Side-chain changes in a nanobody against a CobQ/CobB/MinD/ParA family protein

The starting design is a nanobody that sits across a loop, a group of strand residues and a helical patch on its target, a CobQ/CobB/MinD/ParA nucleotide binding domain-containing protein from Sulfolobaceae. None of these binders has been made or assayed, so every structure and outcome here is a prediction. Residues are numbered sequentially along each chain, without an antibody numbering scheme.

Target sequence, possibly one domain of the protein: MSFYSNTIKFIQLLYLKKIISIGKFYILKITDSNMIYILGVKGGIGKTTFSIYFAKHLSSLGKKVLYIDCDYLSFGSLILGHKNIGLVREIENRLPPLSRSLEYISSFYVLKLFTDPLDSSKIYRLEEKIYNAFEKIKDLDIEYIILDSTVGLMPDDIIIKSLEKLSILEKGVYLTDIGSLNATIRYAKMWSNLQYKALVVNMVPPIPEELSEAISIVKNVYPYNMFNTIAIVPFDEELYNYNPSREIQNKRLNLILLSMLNNSDNIIIN

Starting nanobody: EVQLVESGGGLVQAGGSLRLSCVASGISLKNDVNAWYRQPPGNERDWVATISPHYTLYADSVKGRFTVSRDNAKNTLYLQMNSLEPEDTATYYCWDNKADIWGQGTLVTVSS

Structure prediction before any mutation:
């Protein structure tokens, strides 16, 4: 009995699970808010792009959405037009809670945590005040919170612990490229309390040889039963063009989002 | 010459109601973020409520009893205070985000 024979059988089981899952989509819209963490161990793999895409598409479905920019450089806030100070600086300046850090932009709320990277070192001594500000989010009747994480954000981070106290259903999207795949899988194992996990291999060149190689790599190294959804997303230049007059559509991102909303298993690799 | 001028403070019995007004001049409150703060005698200034075009927020101590509102035509911010308690005794200030200014304050005294 060869080691590779067992691996192939498990991959075939994943394909069968996908077929059954695609046959039934139930939208379990419950009264609880959903937290979607956009996570990754490497910069430049598309976390901000996915975060903004999901926020915009949920908003276009009429959902009340909060985008949290947890990145130390606040690139997502800049793209969205949030040029004010972040929550850490707002707290230090004793300003009204959420008065500058929270803005309503592009039909959803944008919460900026950091004005600049130095603010990240101050979270430790401001834990209670950060939690109290997050508590006020409950008063906004938010249905979906999209967290655009800093690289390598850990589940025991003060920000995550503060958000967990809101008693929100928690889901994770783990973005990676092929080169970081094994590190991303180990990182995902550190997150034990998420109700849904999606593995997304992004930045794959949209060339048949590269796509076939990525599929082969994913099939060979995927740890069994850890992720509800596994996806390969070929590089799509349109996703990285933030022209505000354009509506961007990407079929694979839509399928990933729908699978998460429905708590459905899916394999999106072809 | 941007100004915020509060009014409507005074003496009221516990359980009573007051409405505070904050008239802005030199700046439009439309599409802005505004807040009420209060400073109890001998204490630091405490946040009370915030209003923006898309949300309102309240301190836990006043939630359900106080209501912040805004009349853009009159360029005026309001704070409706109901079920007043002696602990609500304070000087109340309005604040404007764009100009980053405070008003002069209006005193509210709640007697037992």
């Amino acid at each position: 009995m060869s080691f590779y024979s067992n691996t192939i059988k498990f991959i075939q089981l994943l394909y069968l699970k996908k077929i059954i899952s695609i046959g039934k989509f139930y939208i379990l819209k419950i009264t609880d808010s959903n937290m979607i963490y956009i996570l990754g161990v490497k910069g430049g793999i598309g976390k901000t792009t996915f975060s903004i895409y999901f926020a915009k598409h949920l908003s276009s479905l009429g959902k009340k959405v909060l985008y949290i920019d947890c990145d130390y450089l606040s690139f997502g806030s800049l793209i969205l037009g949030h040029k004010n100070i972040g929550l850490v600086r707002e707290i230090e300046n004793r300003l009204p809670p959420l008065s500058r850090s929270l803005e309503y932009i592009s039909s959803f709320y944008v919460l900026k945590l950091f004005t600049d990277p130095l603010d990240s070192s101050k979270i430790y001594r401001l834990e209670e005040k950060i939690y109290n500000a997050f508590e006020k989010i409950k008063d906004l009747d938010i249905e979906y919170i999209i967290l655009d994480s800093t690289v390598g954000l850990m589940p025991d981070d003060i920000i995550i612990k503060s958000l967990e106290k809101l008693s929100i259903l928690e889901k994770g999207v783990y973005l990676t490229d092929i080169g970081s795949l094994n590190a991303t899988i180990r990182y995902a194992k550190m997150w034990s309390n998420l109700q849904y996990k999606a593995l997304v291999v992004n930045m794959v060149p949209p060339i048949p040889e590269e796509l076939s190689e990525a599929i082969s790599i994913v099939k060979n190294v995927y740890p069994y039963n850890m992720f509800n959804t596994i996806a390969i997303v070929p590089f799509d230049e349109e996703l990285y063009n933030y022209n505000p007059s354009r509506e961007i559509q990407n079929k694979r991102l839509n399928l990933i989002l729908l699978s998460m909303l429905n708590n459905s298993d899916n394999i999106i690799i072809n | 010459e941007v100004q915020l001028v509060e009014s409507g403070g005074g003496l009221v019995q516990a359980g009573g109601s007051l409405r505070l007004s904050c008239v802005a001049s030199g700046i439009s409150l439309k599409n802005d973020v505004n807040a009420w703060y209060r400073q109890p005698p001998g204490n630091e200034r405490d946040w009370v409520a915030t209003i923006s075009p898309h949300y309102t927020l309240y301190a836990d101590s006043v939630k359900g009893r106080f209501t912040v509102s805004r009349d853009n035509a009159k360029n005026t911010l309001y704070l409706q205070m109901n079920s007043l308690e002696p602990e609500d005794t304070a000087t109340y200030y309005c604040w404007d985000n764009k100009a980053d200014i405070w008003g002069q304050g209006t005193l509210v005294t709640v007697s037992s």

The target's loop runs from R94 to R100. Binder residues A35, Y37, W47 and W95 gather around its P96, while V33 rests on its S99. In CDR3, the binder's N97 and D100 meet target R100 with a hydrogen bond and a salt bridge. CDR2 covers the strands and reaches the helical patch: H54 lies against target Y104 and Y109, Y55 against L102, Y109 and L140, and L57 against L98 and K136. Framework residues D60 and K63 form salt bridges with target K136 and D139.

Each round makes substitutions in the current lead, initially this design, and is judged against it.

Round 1 tries S28T+A99K, and the predicted effect is neutral. Neither binder position, one in CDR1 and one in CDR3, keeps a steady contact with the target before or after, so the added methyl group and positive charge apparently have nothing to act on. The starting design remains the lead.

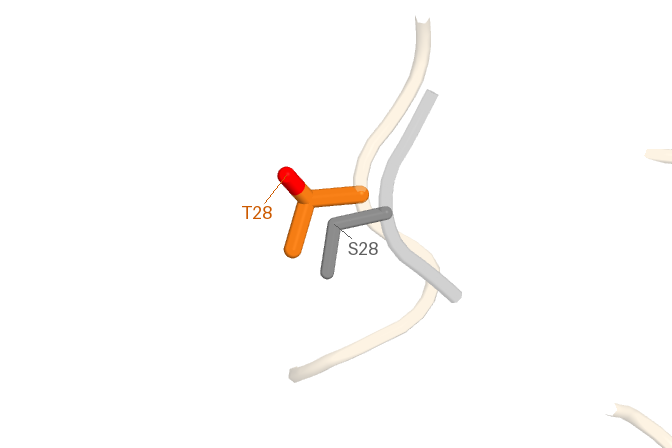
S28T is shown with no target residue near enough to draw; close-ups use gray for the old side chain, orange for the new and blue for the target. These views use one predicted model apiece and draw its polar contacts as dashes; the description keeps to bonds found in a majority of the models.

With Y55A+N97Y in round 2, the modelled interface deteriorates sharply, and no reliable binding arrangement emerges. Alanine removes a ring that touched target L102, Y109 and L140, along with its hydrogen bond to the L98 backbone. Tyrosine puts a large ring where asparagine bonded to target R100. Either change could be responsible.

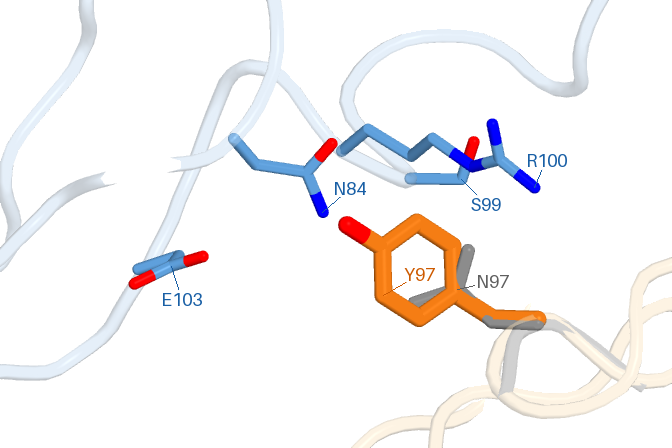
N97Y is laid onto the earlier pose beside target N84, S99, R100 and E103.

Round 3 makes T50R in CDR2, with a strongly negative predicted effect. The threonine only grazes target P96 and P97, and with arginine the nanobody has no dependable placement. A long, charged side chain probably cannot fit so close to the loop.

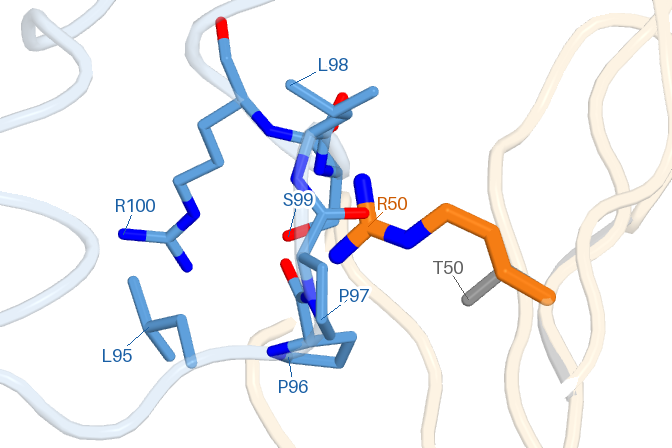
T50R is overlaid on the earlier pose, with the target loop from L95 to R100.

L57T+Y58W follows in round 4, and the modelled interface becomes much poorer, leaving the pose uncertain. The binder's L57 lay against target L98 and K136, while Y58 bonded to K136 through its backbone. Threonine brings polarity to a greasy contact and tryptophan adds bulk next door, but their effects cannot be separated.

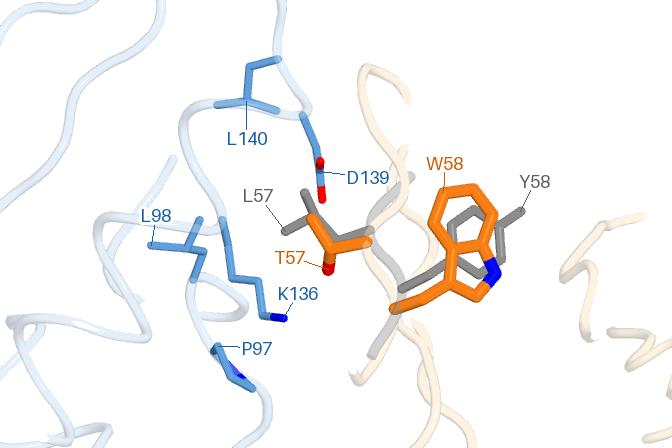
L57T+Y58W appears with target P97, L98, K136, D139 and L140.

Round 5 tests L57W alone. The predicted effect is strongly negative, again without a convincing pose. Tryptophan is hydrophobic like leucine, so size and shape are the likelier problem: its rigid double ring may not fit against target L98 and K136.

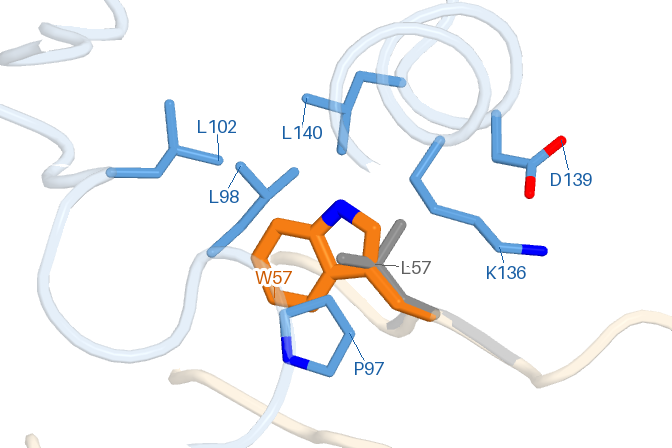
L57W is placed on the earlier pose among target residues including L98, K136 and L140.

In round 6, N97F+D100E makes the modelled interface deteriorate severely, and the nanobody finds no settled position. Both original residues engaged target R100. Phenylalanine cannot make asparagine's side-chain hydrogen bond, and glutamate holds the negative charge farther out than aspartate. Both aromatic replacements at binder position 97 have now fared badly, though each came with another substitution.

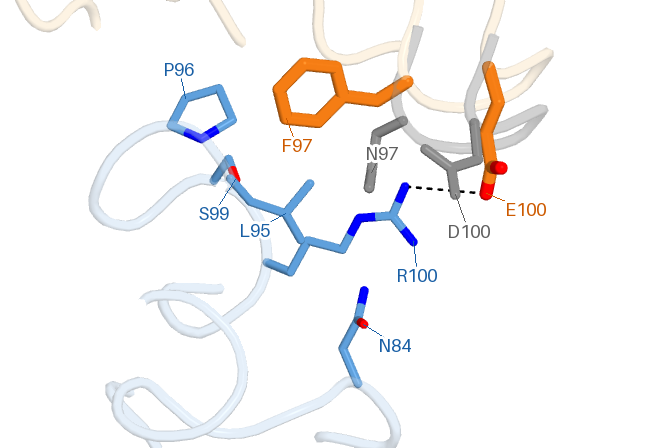
N97F+D100E is shown near target L95, P96, S99 and R100.

Round 7 introduces Y55F+L57V, and the modelled interface improves. Phenylalanine gives up the hydrogen bond to the target's L98 backbone but packs against that residue, while keeping L102, Y109 and L140. The smaller valine still reaches target L98 and K136. Elsewhere, binder T50 gains a hydrogen bond to the target's P97 backbone and a contact with S99, while binder Y37 loses its bond to the R94 backbone. Slimmer side chains may let CDR2 settle differently against the loop, although this round cannot divide the credit. Both substitutions enter the current lead.

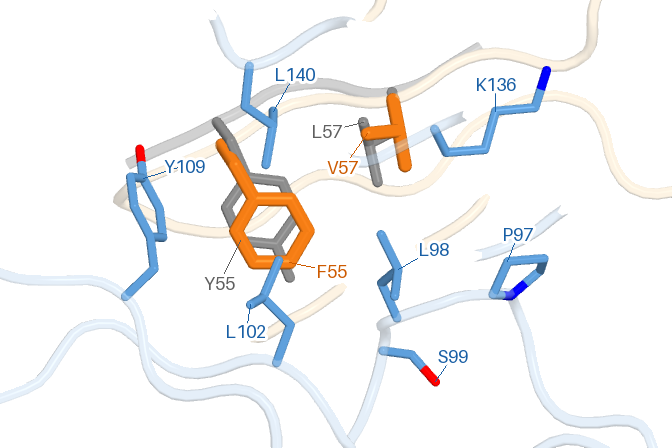
Y55F+L57V is drawn with target residues including L98, L102, Y109, K136 and L140.

For H54W+W95Y in round 8, the predicted effect is very negative, and no trustworthy pose remains. The binder's H54 rested on target Y104 and made a backbone hydrogen bond to Y109, while its W95 covered target L95, P96 and S99. Enlarging the first ring could crowd the strands, and shrinking the second could loosen the hold on the loop.

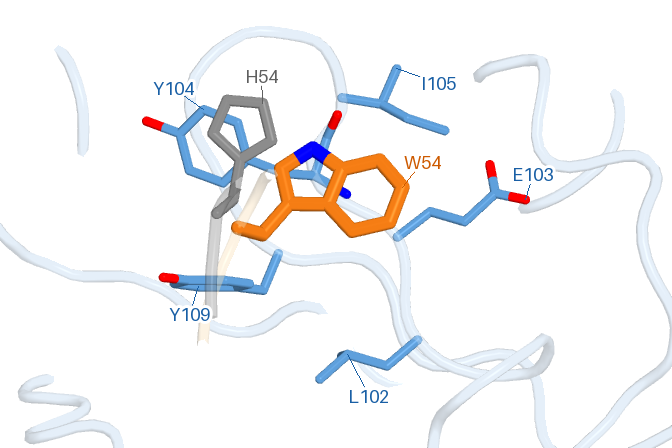
H54W is superimposed on the earlier pose near target L102, Y104 and Y109.

Round 9 makes T56I in CDR2, and the predicted effect is positive. Threonine and isoleucine both only brush target L140, so the contacts do not explain the gain. The substitution is carried forward.

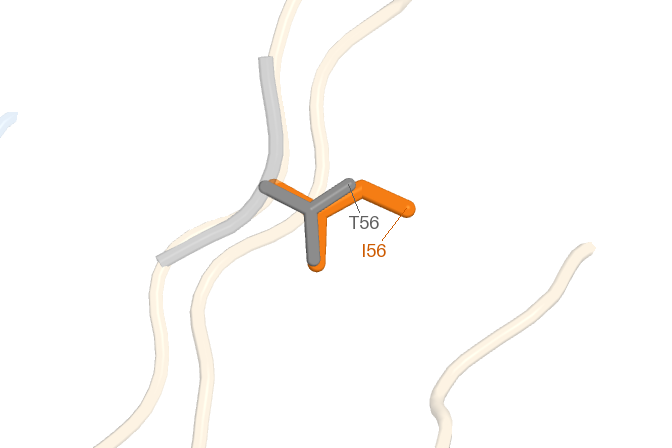
T56I is shown, with no target residue close enough to include.

After F55S in round 10, the modelled interface deteriorates badly and the placement becomes unreliable. The phenylalanine spanned target L98, L102, Y109 and L140, a nonpolar cluster that a small, polar serine presumably cannot cover. This single substitution suggests that losing the ring could also have been enough to account for round 2.

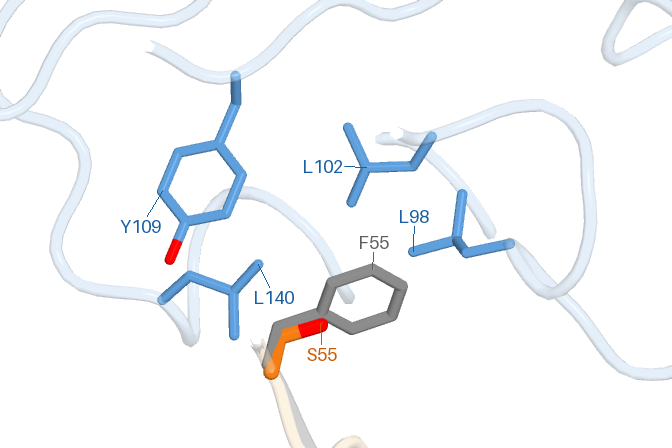
F55S is set on the earlier pose, facing target L98, L102, Y109 and L140.

Round 11 tries D100Y, with a large negative predicted effect. In the current lead, this aspartate only skims target L95 and R100. Tyrosine packs against both, and binder N97 gains a backbone hydrogen bond to R100, but binder W95 loses its contact with target S99. That loss, or the removal of a negative charge near the arginine, may outweigh the additions. New contacts do not necessarily make a better design.

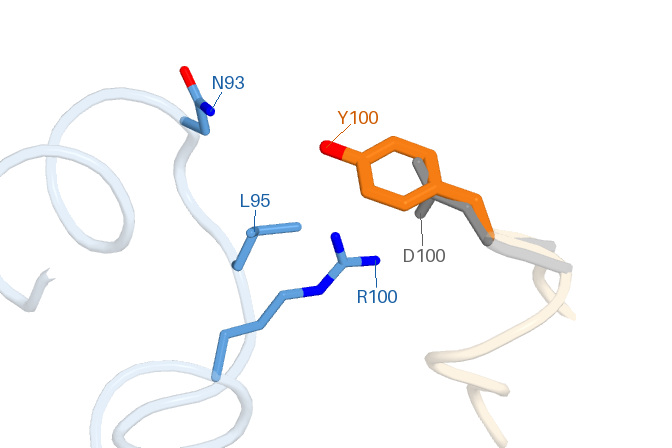
D100Y is shown alongside target N93, L95 and R100.

Y58M, in round 12, leaves the modelled interface about as good as before. The hydrogen bond to target K136 comes from the binder's backbone, which methionine supplies just as tyrosine does. The current lead keeps Y58.

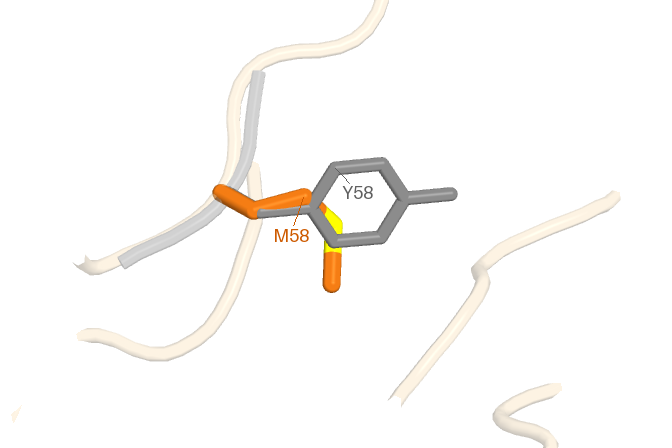
Y58M appears without target residues, since none is near enough to draw.

Round 13 brings N97G, and the modelled interface improves. Asparagine both packed against target R100 and hydrogen-bonded to it. Glycine bonds to it through the backbone, and binder W95 now packs against the arginine as well. Removing the side chain plausibly lets R100 lie closer to CDR3, which would also fit the poor showing of large rings here. G97 joins the current lead.

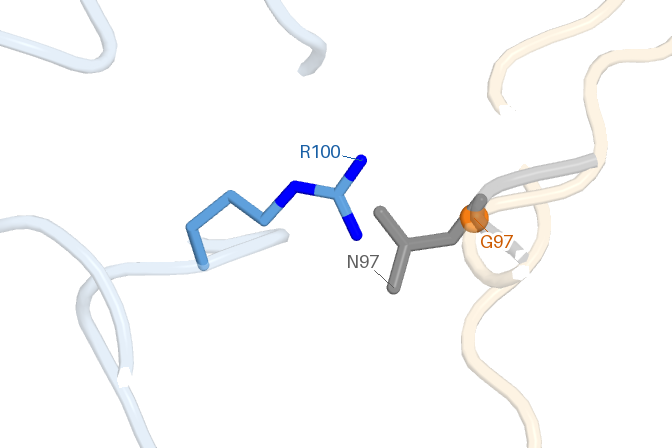
N97G is shown next to target R100.

The predicted effect of V33K in round 14 is strongly negative, with no well-defined pose. This CDR1 valine sat against target S99. Lysine is longer and brings a positive charge near target R100, so crowding and repulsion are both possible causes.

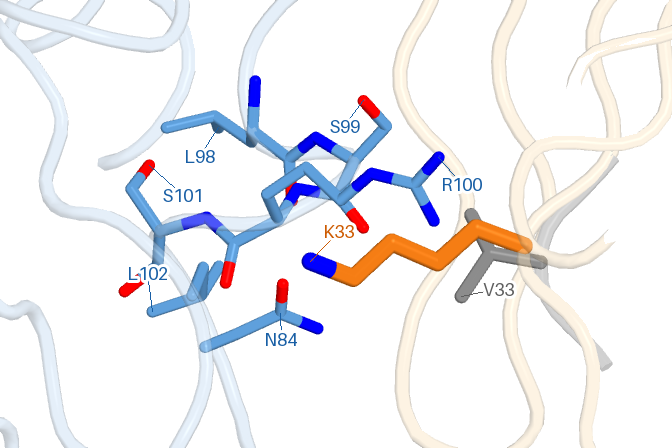
V33K is laid over the earlier pose near target L98, S99, R100 and L102.

Round 15 combines A35I+D100L, and the modelled interface deteriorates greatly. The nanobody adopts a different pose, with I35 against target V151 and L100 against target Y72. Previously, its A35 touched target P96 and its D100 lay at the fringe of L95 and R100. The new contacts probably reflect displacement from the original site, which either substitution might cause.

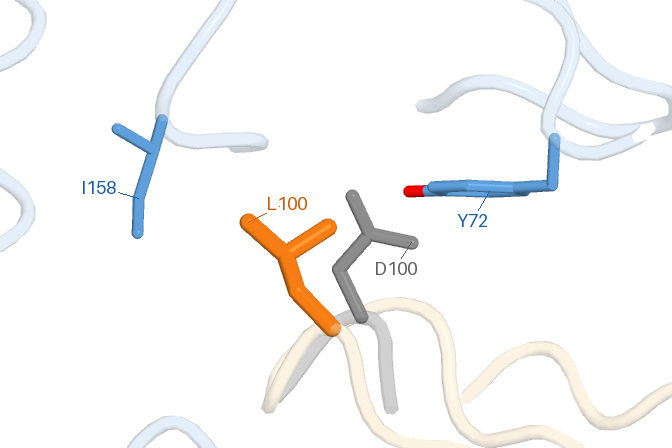
D100L is shown near target Y72 and I158, with the old binder laid onto the new pose.

In round 16, F55Y restores the original tyrosine, and the predicted effect is negative. The hydrogen bond to the target's L98 backbone returns, but packing against L98 goes, while contacts with L102, Y109 and L140 remain. This largely nonpolar site seems better served by a plain ring, which suggests that Y55F contributed to the gain in round 7.

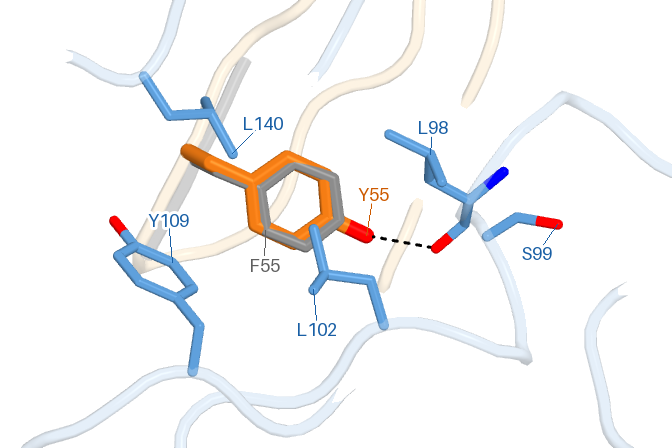
F55Y is drawn with target L98, S99, L102, Y109 and L140.

Round 17 tests A35V, and the modelled interface deteriorates steeply, leaving no credible pose. Alanine's methyl group lay directly against target P96, and there appears to be no room for a branched side chain. The same crowding could explain the displacement seen with A35I.

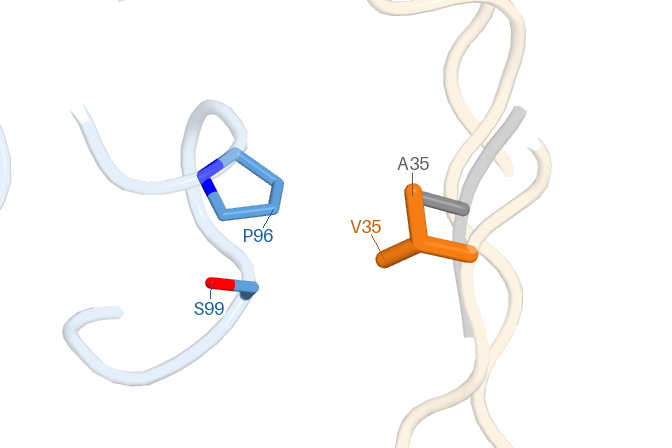
A35V is shown beside target P96 and S99.

The best design overall carries Y55F+T56I+L57V+N97G. Its modelled interface is far better than the starting one and is predicted with confidence.

Final nanobody: EVQLVESGGGLVQAGGSLRLSCVASGISLKNDVNAWYRQPPGNERDWVATISPHFIVYADSVKGRFTVSRDNAKNTLYLQMNSLEPEDTATYYCWDGKADIWGQGTLVTVSS

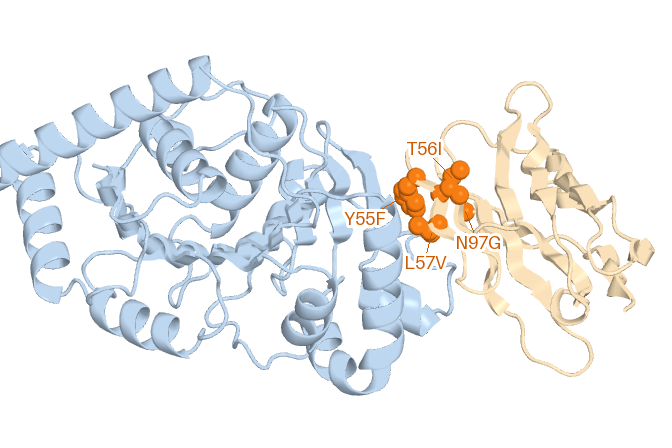
The whole final complex shows the target in pale blue, the binder in pale orange and the side chains that differ from the start as orange spheres.

The predictions favor a binder that fits closely around the target's loop and covers the nonpolar patch beside it. On that patch, formed by target L98, L102, Y109 and L140, binder position 55 wants an aromatic ring, with phenylalanine ahead of tyrosine and serine far behind. A compact hydrophobic residue suits position 57, where valine ends up touching target L98, K136 and L140. Isoleucine is preferred to threonine at 56, for reasons the contacts leave open.

Along the loop, the predictions favor modest side chains on the binder: alanine at 35 against target P96, valine at 33 against S99, threonine at 50 bonding to the P97 backbone, and glycine at 97 beside R100. The binder's Y37, W47, H54 and W95 supply ring contacts, and its D60 and K63 pair with target K136 and D139, although D60 also lies near the like-charged E135. None of those six was varied alone, so their individual importance is untested.

The changes to avoid, by these predictions, are branching at binder position 35, long positive side chains at 33 or 50, tryptophan at 57 and loss of the ring at 55. Aspartate is the safest choice at 100, where every variant with a replacement fared much worse. Positions 28, 58 and 99 look more forgiving, at least toward threonine, methionine and lysine respectively.